Student: Which surface of the target, a bacterial YncE family protein, does this minibinder cover?

The target is MYAQSLFKIDIDAGTSELVMNTTLRPRHLNVTEDGKTLYMTVSSANTIYKIDTETDEIVDEVSPGLEPRSVTLSPDETALYVVNYNEATVSKIRTSDMTVIQKVNVDADPIGIDYDPVTNTVWVACYNGAIYVFDDQSTPL

The starting binder is SIKKLYLILDDDDDDDDEEEEEEEEEAIEAFLAFLDSLSPSKREKILKVIGQIANNDGSSQISSIEFLKKHARAYLILDNN

The predicted pose of the binder on its target:
């Protein structure tokens, strides 16, 4: 029932639905502001799935790098940024067609990523405690 | 407002990567804090649902909190406002 799975729980109704068995290790989620599109990293599949939340179906996917983990969206939701843990890279993905449009090296095992919309910077946290900050508008990630 | 919760579960207890263990602990702590932020009625409903997932036919001896600590990997909340 619950081996490597994604569930949806309706908090007000107190009900649940199995959305899918991923069969490989799902790690992180992100969602558009309107709640209609969900992104899920499955690290051991080296894949990010794009999921329609009304149908709960996979509508697209991308292979961003090795062992993707944490993922964040740009404020206009045209780009995803994902850490590739087993590759020590960060990928920038165009969400309209799920295409890797940039990939940059980081030093150390990246585990967390977030977008700061005030400064338009991407922040990457690494296992050793290092924090990398990339300017989204002026240089490749 | 209507809220929906997406929850990732993984039943592989043999994942002994120290970096993954730290990420799992942080995600679990955040989820438990989220549950504590809900009204007691909503929290009880969600824990009952999670207990049903964990026990499938009501024969299991694992509590909902123990199940979450072992198997939850990430969560995300949708607010339908």
């Amino acid at each position: 029932m619950y081996a490597q799975s994604l569930f949806k729980i309706d908090i007000d109704a107190g009900t649940s639905e199995l959305v899918m068995n991923t069969t490989l290790r799902p790690r992180h989620l992100n969602v558009t502001e309107d709640g209609k599109t969900l992104y899920m990293t499955v690290s051991s599949a080296n894949t990010i799935y794009k999921i329609d939340t009304e149908t709960d179906e996979i509508v697209d996917e991308v292979s961003p790098g090795l062992e993707p983990r944490s993922v964040t969206l740009s404020p206009d939701e045209t780009a995803l940024y994902v850490v590739n843990y087993n590759e020590a890279t960060v990928s920038k993905i165009r969400t309209s067609d799920m295409t890797v449009i940039q990939k940059v090296n980081v030093d150390a095992d990246p585990i967390g990523i977030d977008y700061d919309p005030v400064t338009n910077t991407v922040w990457v946290a690494c296992y050793n405690g290092a924090i990398y900050v990339f300017d989204d508008q002026s240089t490749p990630l | 407002s209507i809220k929906k919760l997406y929850l990732i579960l993984d039943d592989d207890d043999d994942d002994d990567d120290e970096e993954e263990e730290e990420e799992e602990e942080e995600a679990i702590e955040a989820f438990l804090a989220f549950l504590d932020s809900l009204s007691p009625s909503k929290r009880e409903k969600i824990l009952k649902v999670i207990g049903q997932i964990a026990n499938n036919d009501g024969s299991s001896q694992i509590s909902s909190i123990e199940f979450l600590k072992k198997h939850a990997r990430a969560y995300l909340i949708l607010d339908n406002n």

Tutor: It lies along an exposed strand near the target's N-terminus and reaches neighboring strands and arginine-bearing surface. All structures and binding changes here are computational predictions, not observations.

Student: The first step is K4F/L9E/E22F. Binder Lys4 rests on target Lys8, Leu9 on target Tyr2 and Phe7, and Glu22 has no lasting contact. What happens?

Tutor: This is predicted to impair binding, and no reliable pose emerges. A charge against aromatic rings may be costly, though any of the mutations could contribute.

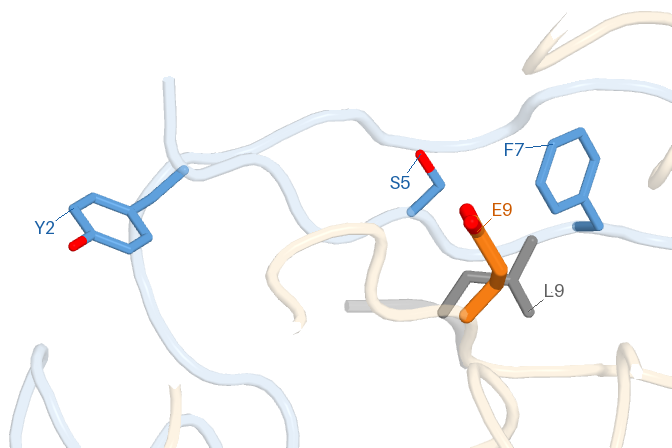
L9E beside target Tyr2, Ser5 and Phe7, with the old side chain gray, the new one orange and target residues blue. In every panel, a dashed line is a polar contact in that particular model; the text counts only contacts that most of the models share.

Student: L9H/V49Y changes Leu9 again, plus helical Val49, which sits against target Ile9 and Gly14 through Ser16.

Tutor: The pair is predicted to be very damaging, leaving the complex uncertain. Histidine may be too polar, or tyrosine too bulky.

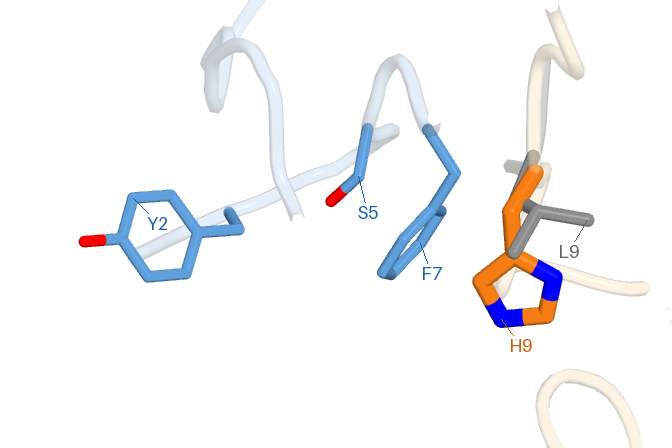
L9H with target Tyr2, Ser5 and Phe7.

Student: What about E22I/F34Y/I77M? Binder Glu22 is free, Phe34 contacts target Ile11, and Ile77 grazes it.

Tutor: It is inferior by the score. Ile22 reaches target Tyr127, but Tyr34 only skims Ile11 and Met77 has no stable partner. Looser packing there may outweigh the gain, although binder Lys42 now meets Ile11.

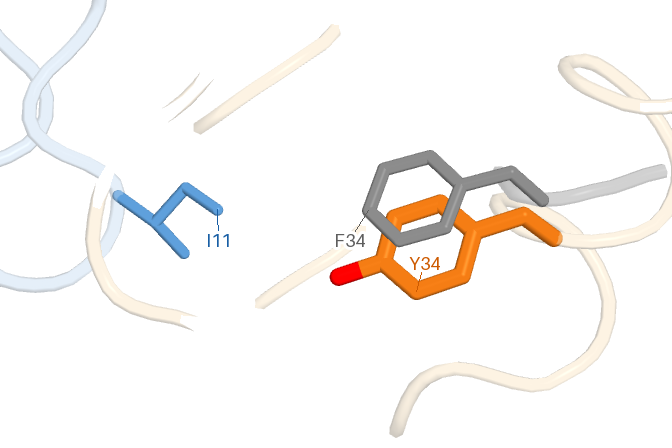
F34Y with target Ile11.

Student: In I2T/L9Y/H71E, binder Ile2 brushes target Asp12, while Leu9 and His71 both lean on target Tyr2.

Tutor: This is computed to be strongly unfavorable, with no dependable pose. Changing both partners of Tyr2 may unsettle that end of the interface.

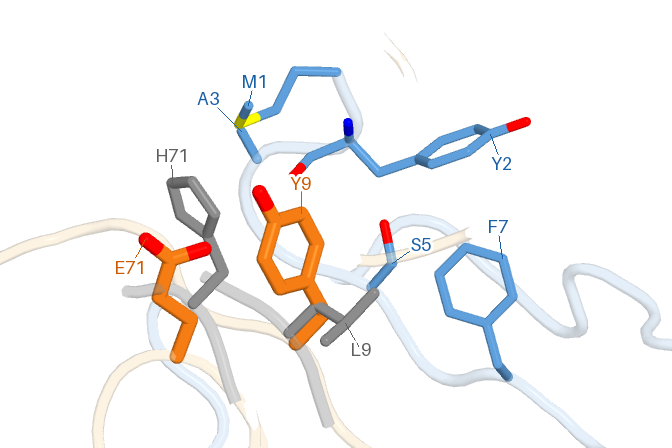
L9Y and H71E near target Tyr2, Ser5 and Phe7.

Student: Next is K4S/E20S/L78V. Binder Lys4 contacts target Lys8, Glu20 pairs with target Arg25, Arg27 and Arg69, and Leu78 touches target Val31.

Tutor: This is predicted to improve binding and becomes the working design. Ser4 stays against Lys8, Ser20 hydrogen-bonds to Arg27 and Arg69, and Val78 meets target Gly35. Removing like charges near target Lys8 and Glu67 might help, but no mutation is isolated.

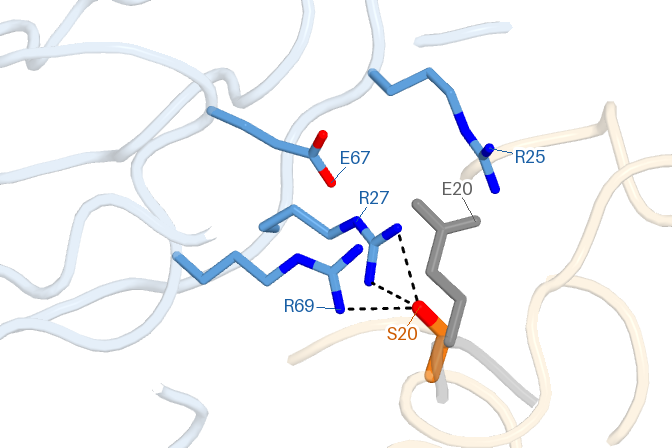
E20S among target Arg25, Arg27, Glu67 and Arg69.

Student: And D15T/A74N/I77P? Binder Asp15 now just brushes target Arg25, Ala74 skims target Arg27 through Leu29, and Ile77 contacts target Ile11.

Tutor: The set is predicted to be advantageous, so it carries forward. Asn74 hydrogen-bonds to target His28 and the backbone of Arg27, while Thr15 and Pro77 make no lasting contact. Binder Asp11 also gains a backbone bond to target Ala3. These bonds plausibly offset some lost packing on Ile11.

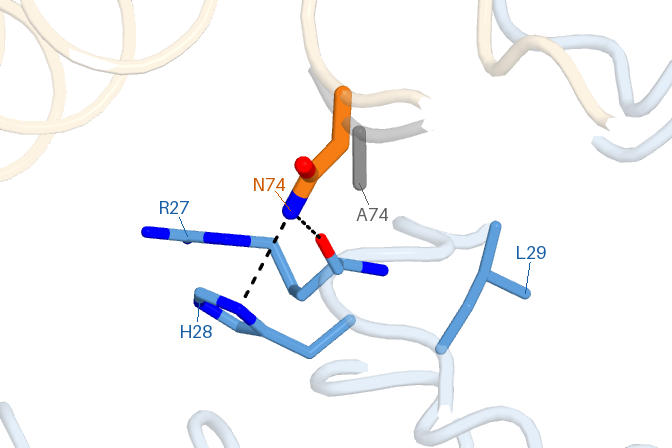
A74N with target Arg27, His28 and Leu29.

Student: L7M/K45L alters Leu7, whose backbone pairs with target Phe7, and Lys45, which hydrogen-bonds to the backbone of target Asp12.

Tutor: It is far inferior by the score. Met7 keeps the pairing, while Leu45 rests on target Gly14. Leucine's side chain cannot donate the lost hydrogen bond, which may matter, but the contacts hardly explain so large a drop.

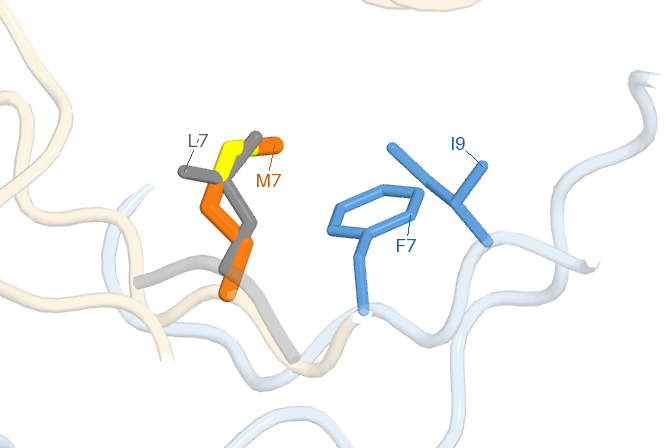
L7M with target Phe7 and Ile9.

Student: How about S4K/K42S/N74A? Binder Ser4 grazes target Lys8, Lys42 lies on target Ile11, and Asn74 bonds to target Arg27 and His28.

Tutor: That is predicted to impair binding severely. Lys4 gains a salt bridge to target Asp10, but Ser42 and Ala74 scarcely reach their partners, and binder Asp11 loses its backbone bond. Those losses probably outweigh the new charge pair.

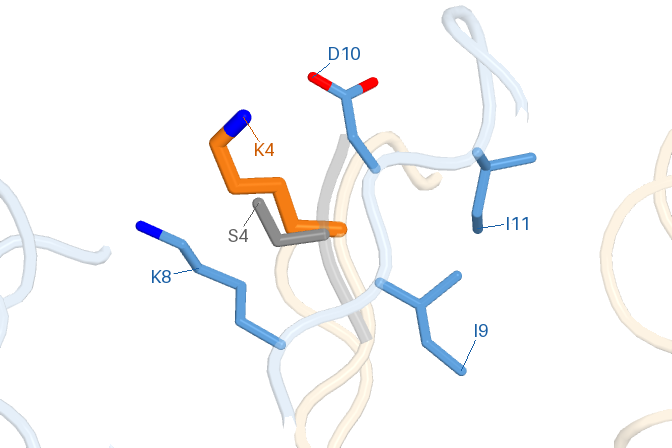
S4K with target Lys8, Ile9, Asp10 and Ile11.

Student: Then comes L9I/D11A/N80D. Binder Leu9 contacts target Ser5 and Phe7, Asp11 bonds to target Ala3, and Asn80 hovers near target Asp34.

Tutor: It is predicted to be tolerated, without displacing the working design. Ile9 keeps the backbone bond to Ser5 and the packing on Phe7, Ala11 shifts to target Tyr2, and Asp80 is free. Isoleucine apparently preserves the aliphatic character that suits position 9.

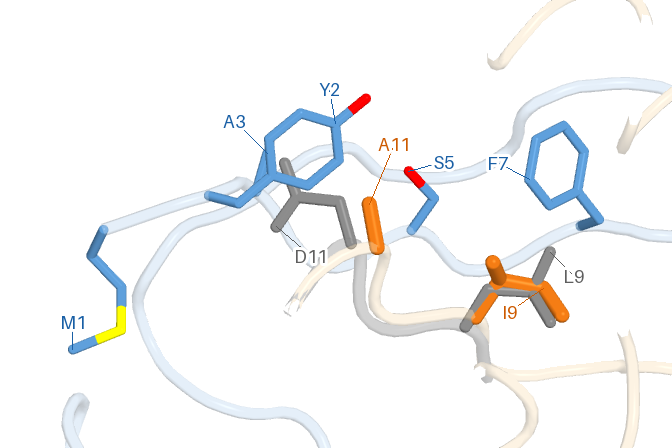
L9I and D11A near target Tyr2, Ala3, Ser5 and Phe7.

Student: With L7N/D12E/I53T, binder Leu7 pairs with target Phe7, Asp12 has no regular partner, and Ile53 covers target Phe7 and Ser16.

Tutor: The prediction is heavy damage, and the binder cannot be placed reliably. Making two hydrophobic residues around Phe7 polar could weaken the interface or the binder's fold.

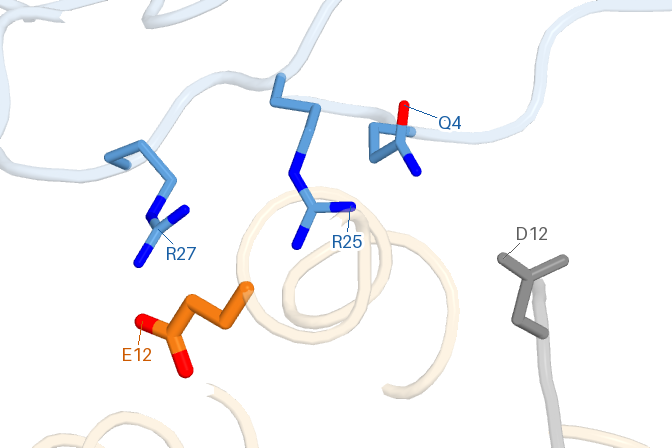
D12E near target Gln4, Arg25 and Arg27, with the variant overlaid on the earlier design's pose.

Student: What does V49A/D57K/N81Q do? Val49 sits against target Ile9 and Gly14 through Ser16, while binder Asp57 and Asn81 hold nothing.

Tutor: It is computed to be favorable and becomes the working design. Ala49 retains target Ile9 and Thr15, Lys57 lies against target Phe7, and Gln81 brushes target Glu33 and Asp34. Binder Lys45 and Ile50 gain packing too. Perhaps alanine lets the helix settle closer, which would fit the earlier result with tyrosine, though neither was tested alone.

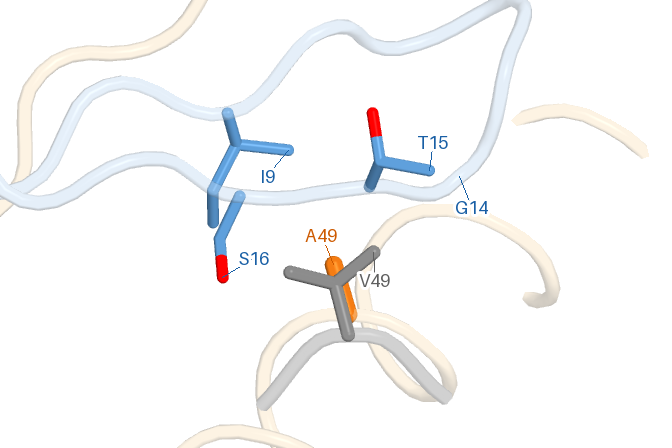
V49A with target Ile9, Gly14, Thr15 and Ser16.

Student: Consider K3L/S20E/N80K. Binder Lys3 pairs with target Ile11 through its backbone, Ser20 bonds to target Arg27 and Arg69, and Asn80 skims target Asp34 and Gly35.

Tutor: The score is essentially unchanged, so the working design stands. Leu3 keeps the backbone bond, and Lys80 remains peripheral. Glu20 forms a salt bridge with target Arg25 as binder Asp16 loses its own, suggesting an even exchange.

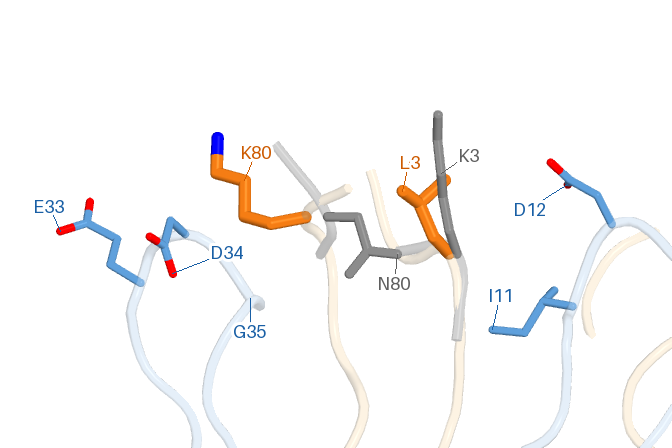
K3L and N80K near target Ile11, Asp12, Glu33 and Asp34.

Student: L5P/I8Y/L9I falls within the binder's first strand. Leu5 pairs with target Ile9 and touches Ile11, Ile8 contacts target Pro26 and Leu29, and Leu9 meets target Ser5 and Phe7.

Tutor: It is predicted to be highly damaging, with no trustworthy pose. Since L9I was tolerated before, suspicion falls on the others: proline lacks the backbone NH used in strand pairing, and tyrosine may crowd position 8.

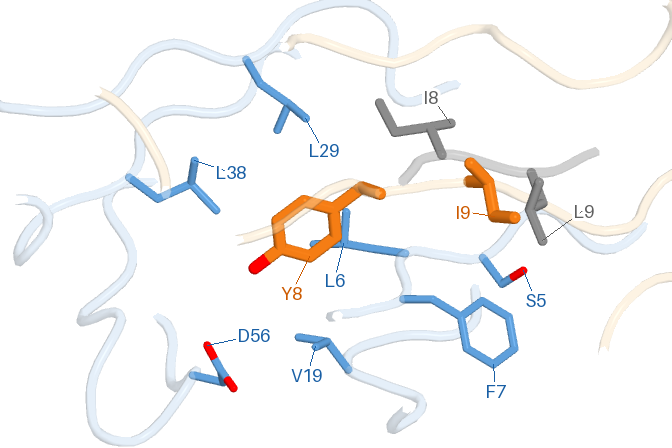
I8Y and L9I near target Ser5, Phe7 and Leu29, with the variant overlaid on the earlier design's pose.

Student: And I2V/Y6L/E19L? Binder Ile2 touches target Ile11. Tyr6 nestles among target Leu6, Lys8, Leu38 and Thr53 and bonds to Asp56. Glu19 bonds to target Tyr85 and contacts Ile111 and Tyr127.

Tutor: This is computed to be very unfavorable, and the pose becomes uncertain. Leucine can replace neither side-chain hydrogen bond, so losing either anchor could be responsible.

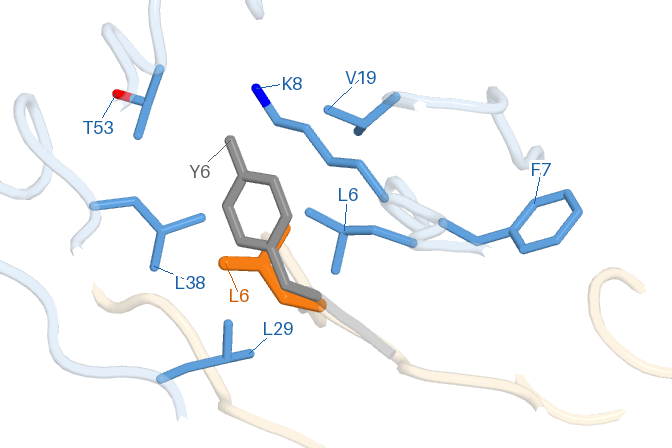
Y6L among target Leu6, Lys8, Leu38 and Thr53.

Student: In D16L/S20E, binder Asp16 has a salt bridge to target Arg25, and Ser20 bonds to target Arg27 and Arg69.

Tutor: The pair is predicted to be tolerated and is not kept. Leu16 nearly leaves Arg25, while Glu20 engages all three arginines but approaches target Glu67. The trade seems balanced, and it casts doubt on E20S as the source of the earlier gain.

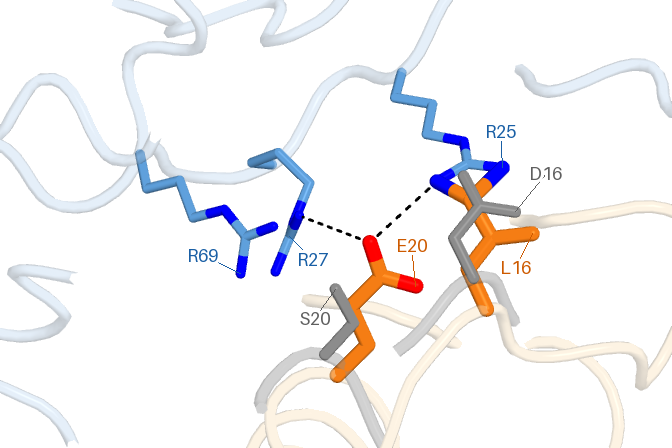
S20E and D16L with target Arg25, Arg27 and Arg69.

Student: What of D12N/K42R? Binder Asp12 now touches target Tyr2, and Lys42 lies on target Ile11.

Tutor: It is superior by the score and becomes the working design. Asn12 only grazes target Ala3, while Arg42 keeps Ile11 and adds a salt bridge to target Asp12. Arginine's long stem and charged tip plausibly serve both neighbors, though D12N may contribute.

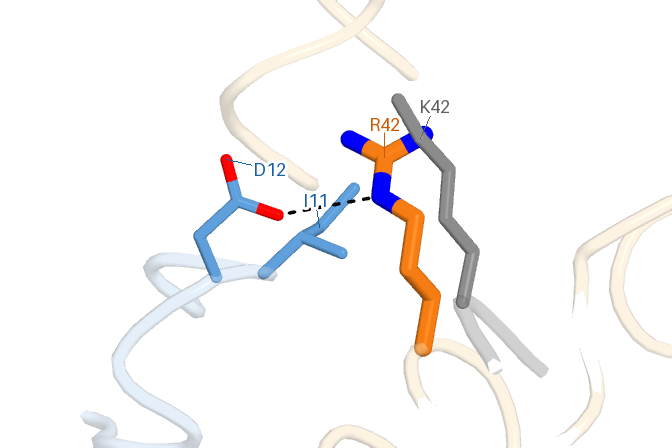
K42R with target Ile11 and Asp12.

Student: S4N/D16L/E18R changes binder Ser4, against target Lys8; Asp16, paired with target Arg25 and Arg27; and Glu18, just brushing target Tyr127.

Tutor: It is computed to be neutral, so the working design stays. Asn4 and Arg18 keep similar contacts, and Leu16 swaps the salt bridges for packing on Arg25. Those bridges appear dispensable here.

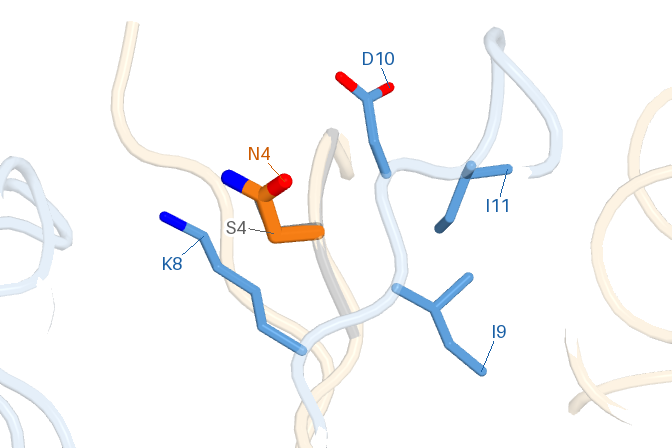
S4N with target Lys8, Ile9, Asp10 and Ile11.

Student: Which design comes out best?

Tutor: The one carrying K4S/E20S/L78V, D15T/A74N/I77P, V49A/D57K/N81Q and D12N/K42R. It is far superior to the start by the score, with a confidently predicted interface.

Its sequence is SIKSLYLILDDNDDTDDEESEEEEEEAIEAFLAFLDSLSPSRREKILKAIGQIANNKGSSQISSIEFLKKHARNYLPVDNQ

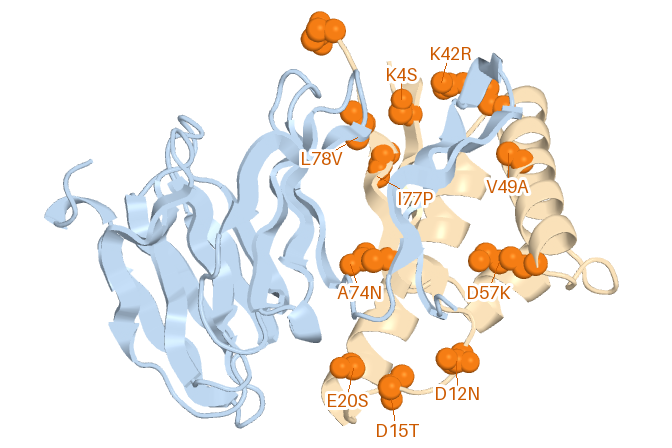
The final complex, with the target pale blue, the binder pale orange and side chains that differ from the start as orange spheres.

Student: So what does this target want from a binder?

Tutor: The predictions favor a strand whose positions 3, 5, 7, 9 and 11 pair with the target's backbone from Ile11 to Ala3. They favor hydrophobic residues at 5, 7 and 8, tyrosine at 6, and leucine or isoleucine at 9. On the adjoining helix, they favor arginine at 42 for target Ile11 and Asp12, lysine at 45, a small residue at 49, and isoleucine at 53 with lysine at 57 over target Phe7. Binder Glu19 and Asn74 supply hydrogen bonds farther along, while positions 16 and 20, facing the target's arginines, accept alternatives.

They disfavor proline in the pairing strand, polar or aromatic replacements at 9, bulk at 49, and stripping hydrogen-bonding groups from 6, 19, 45 or 74. Because the mutations came in groups, each single-position preference remains an inference.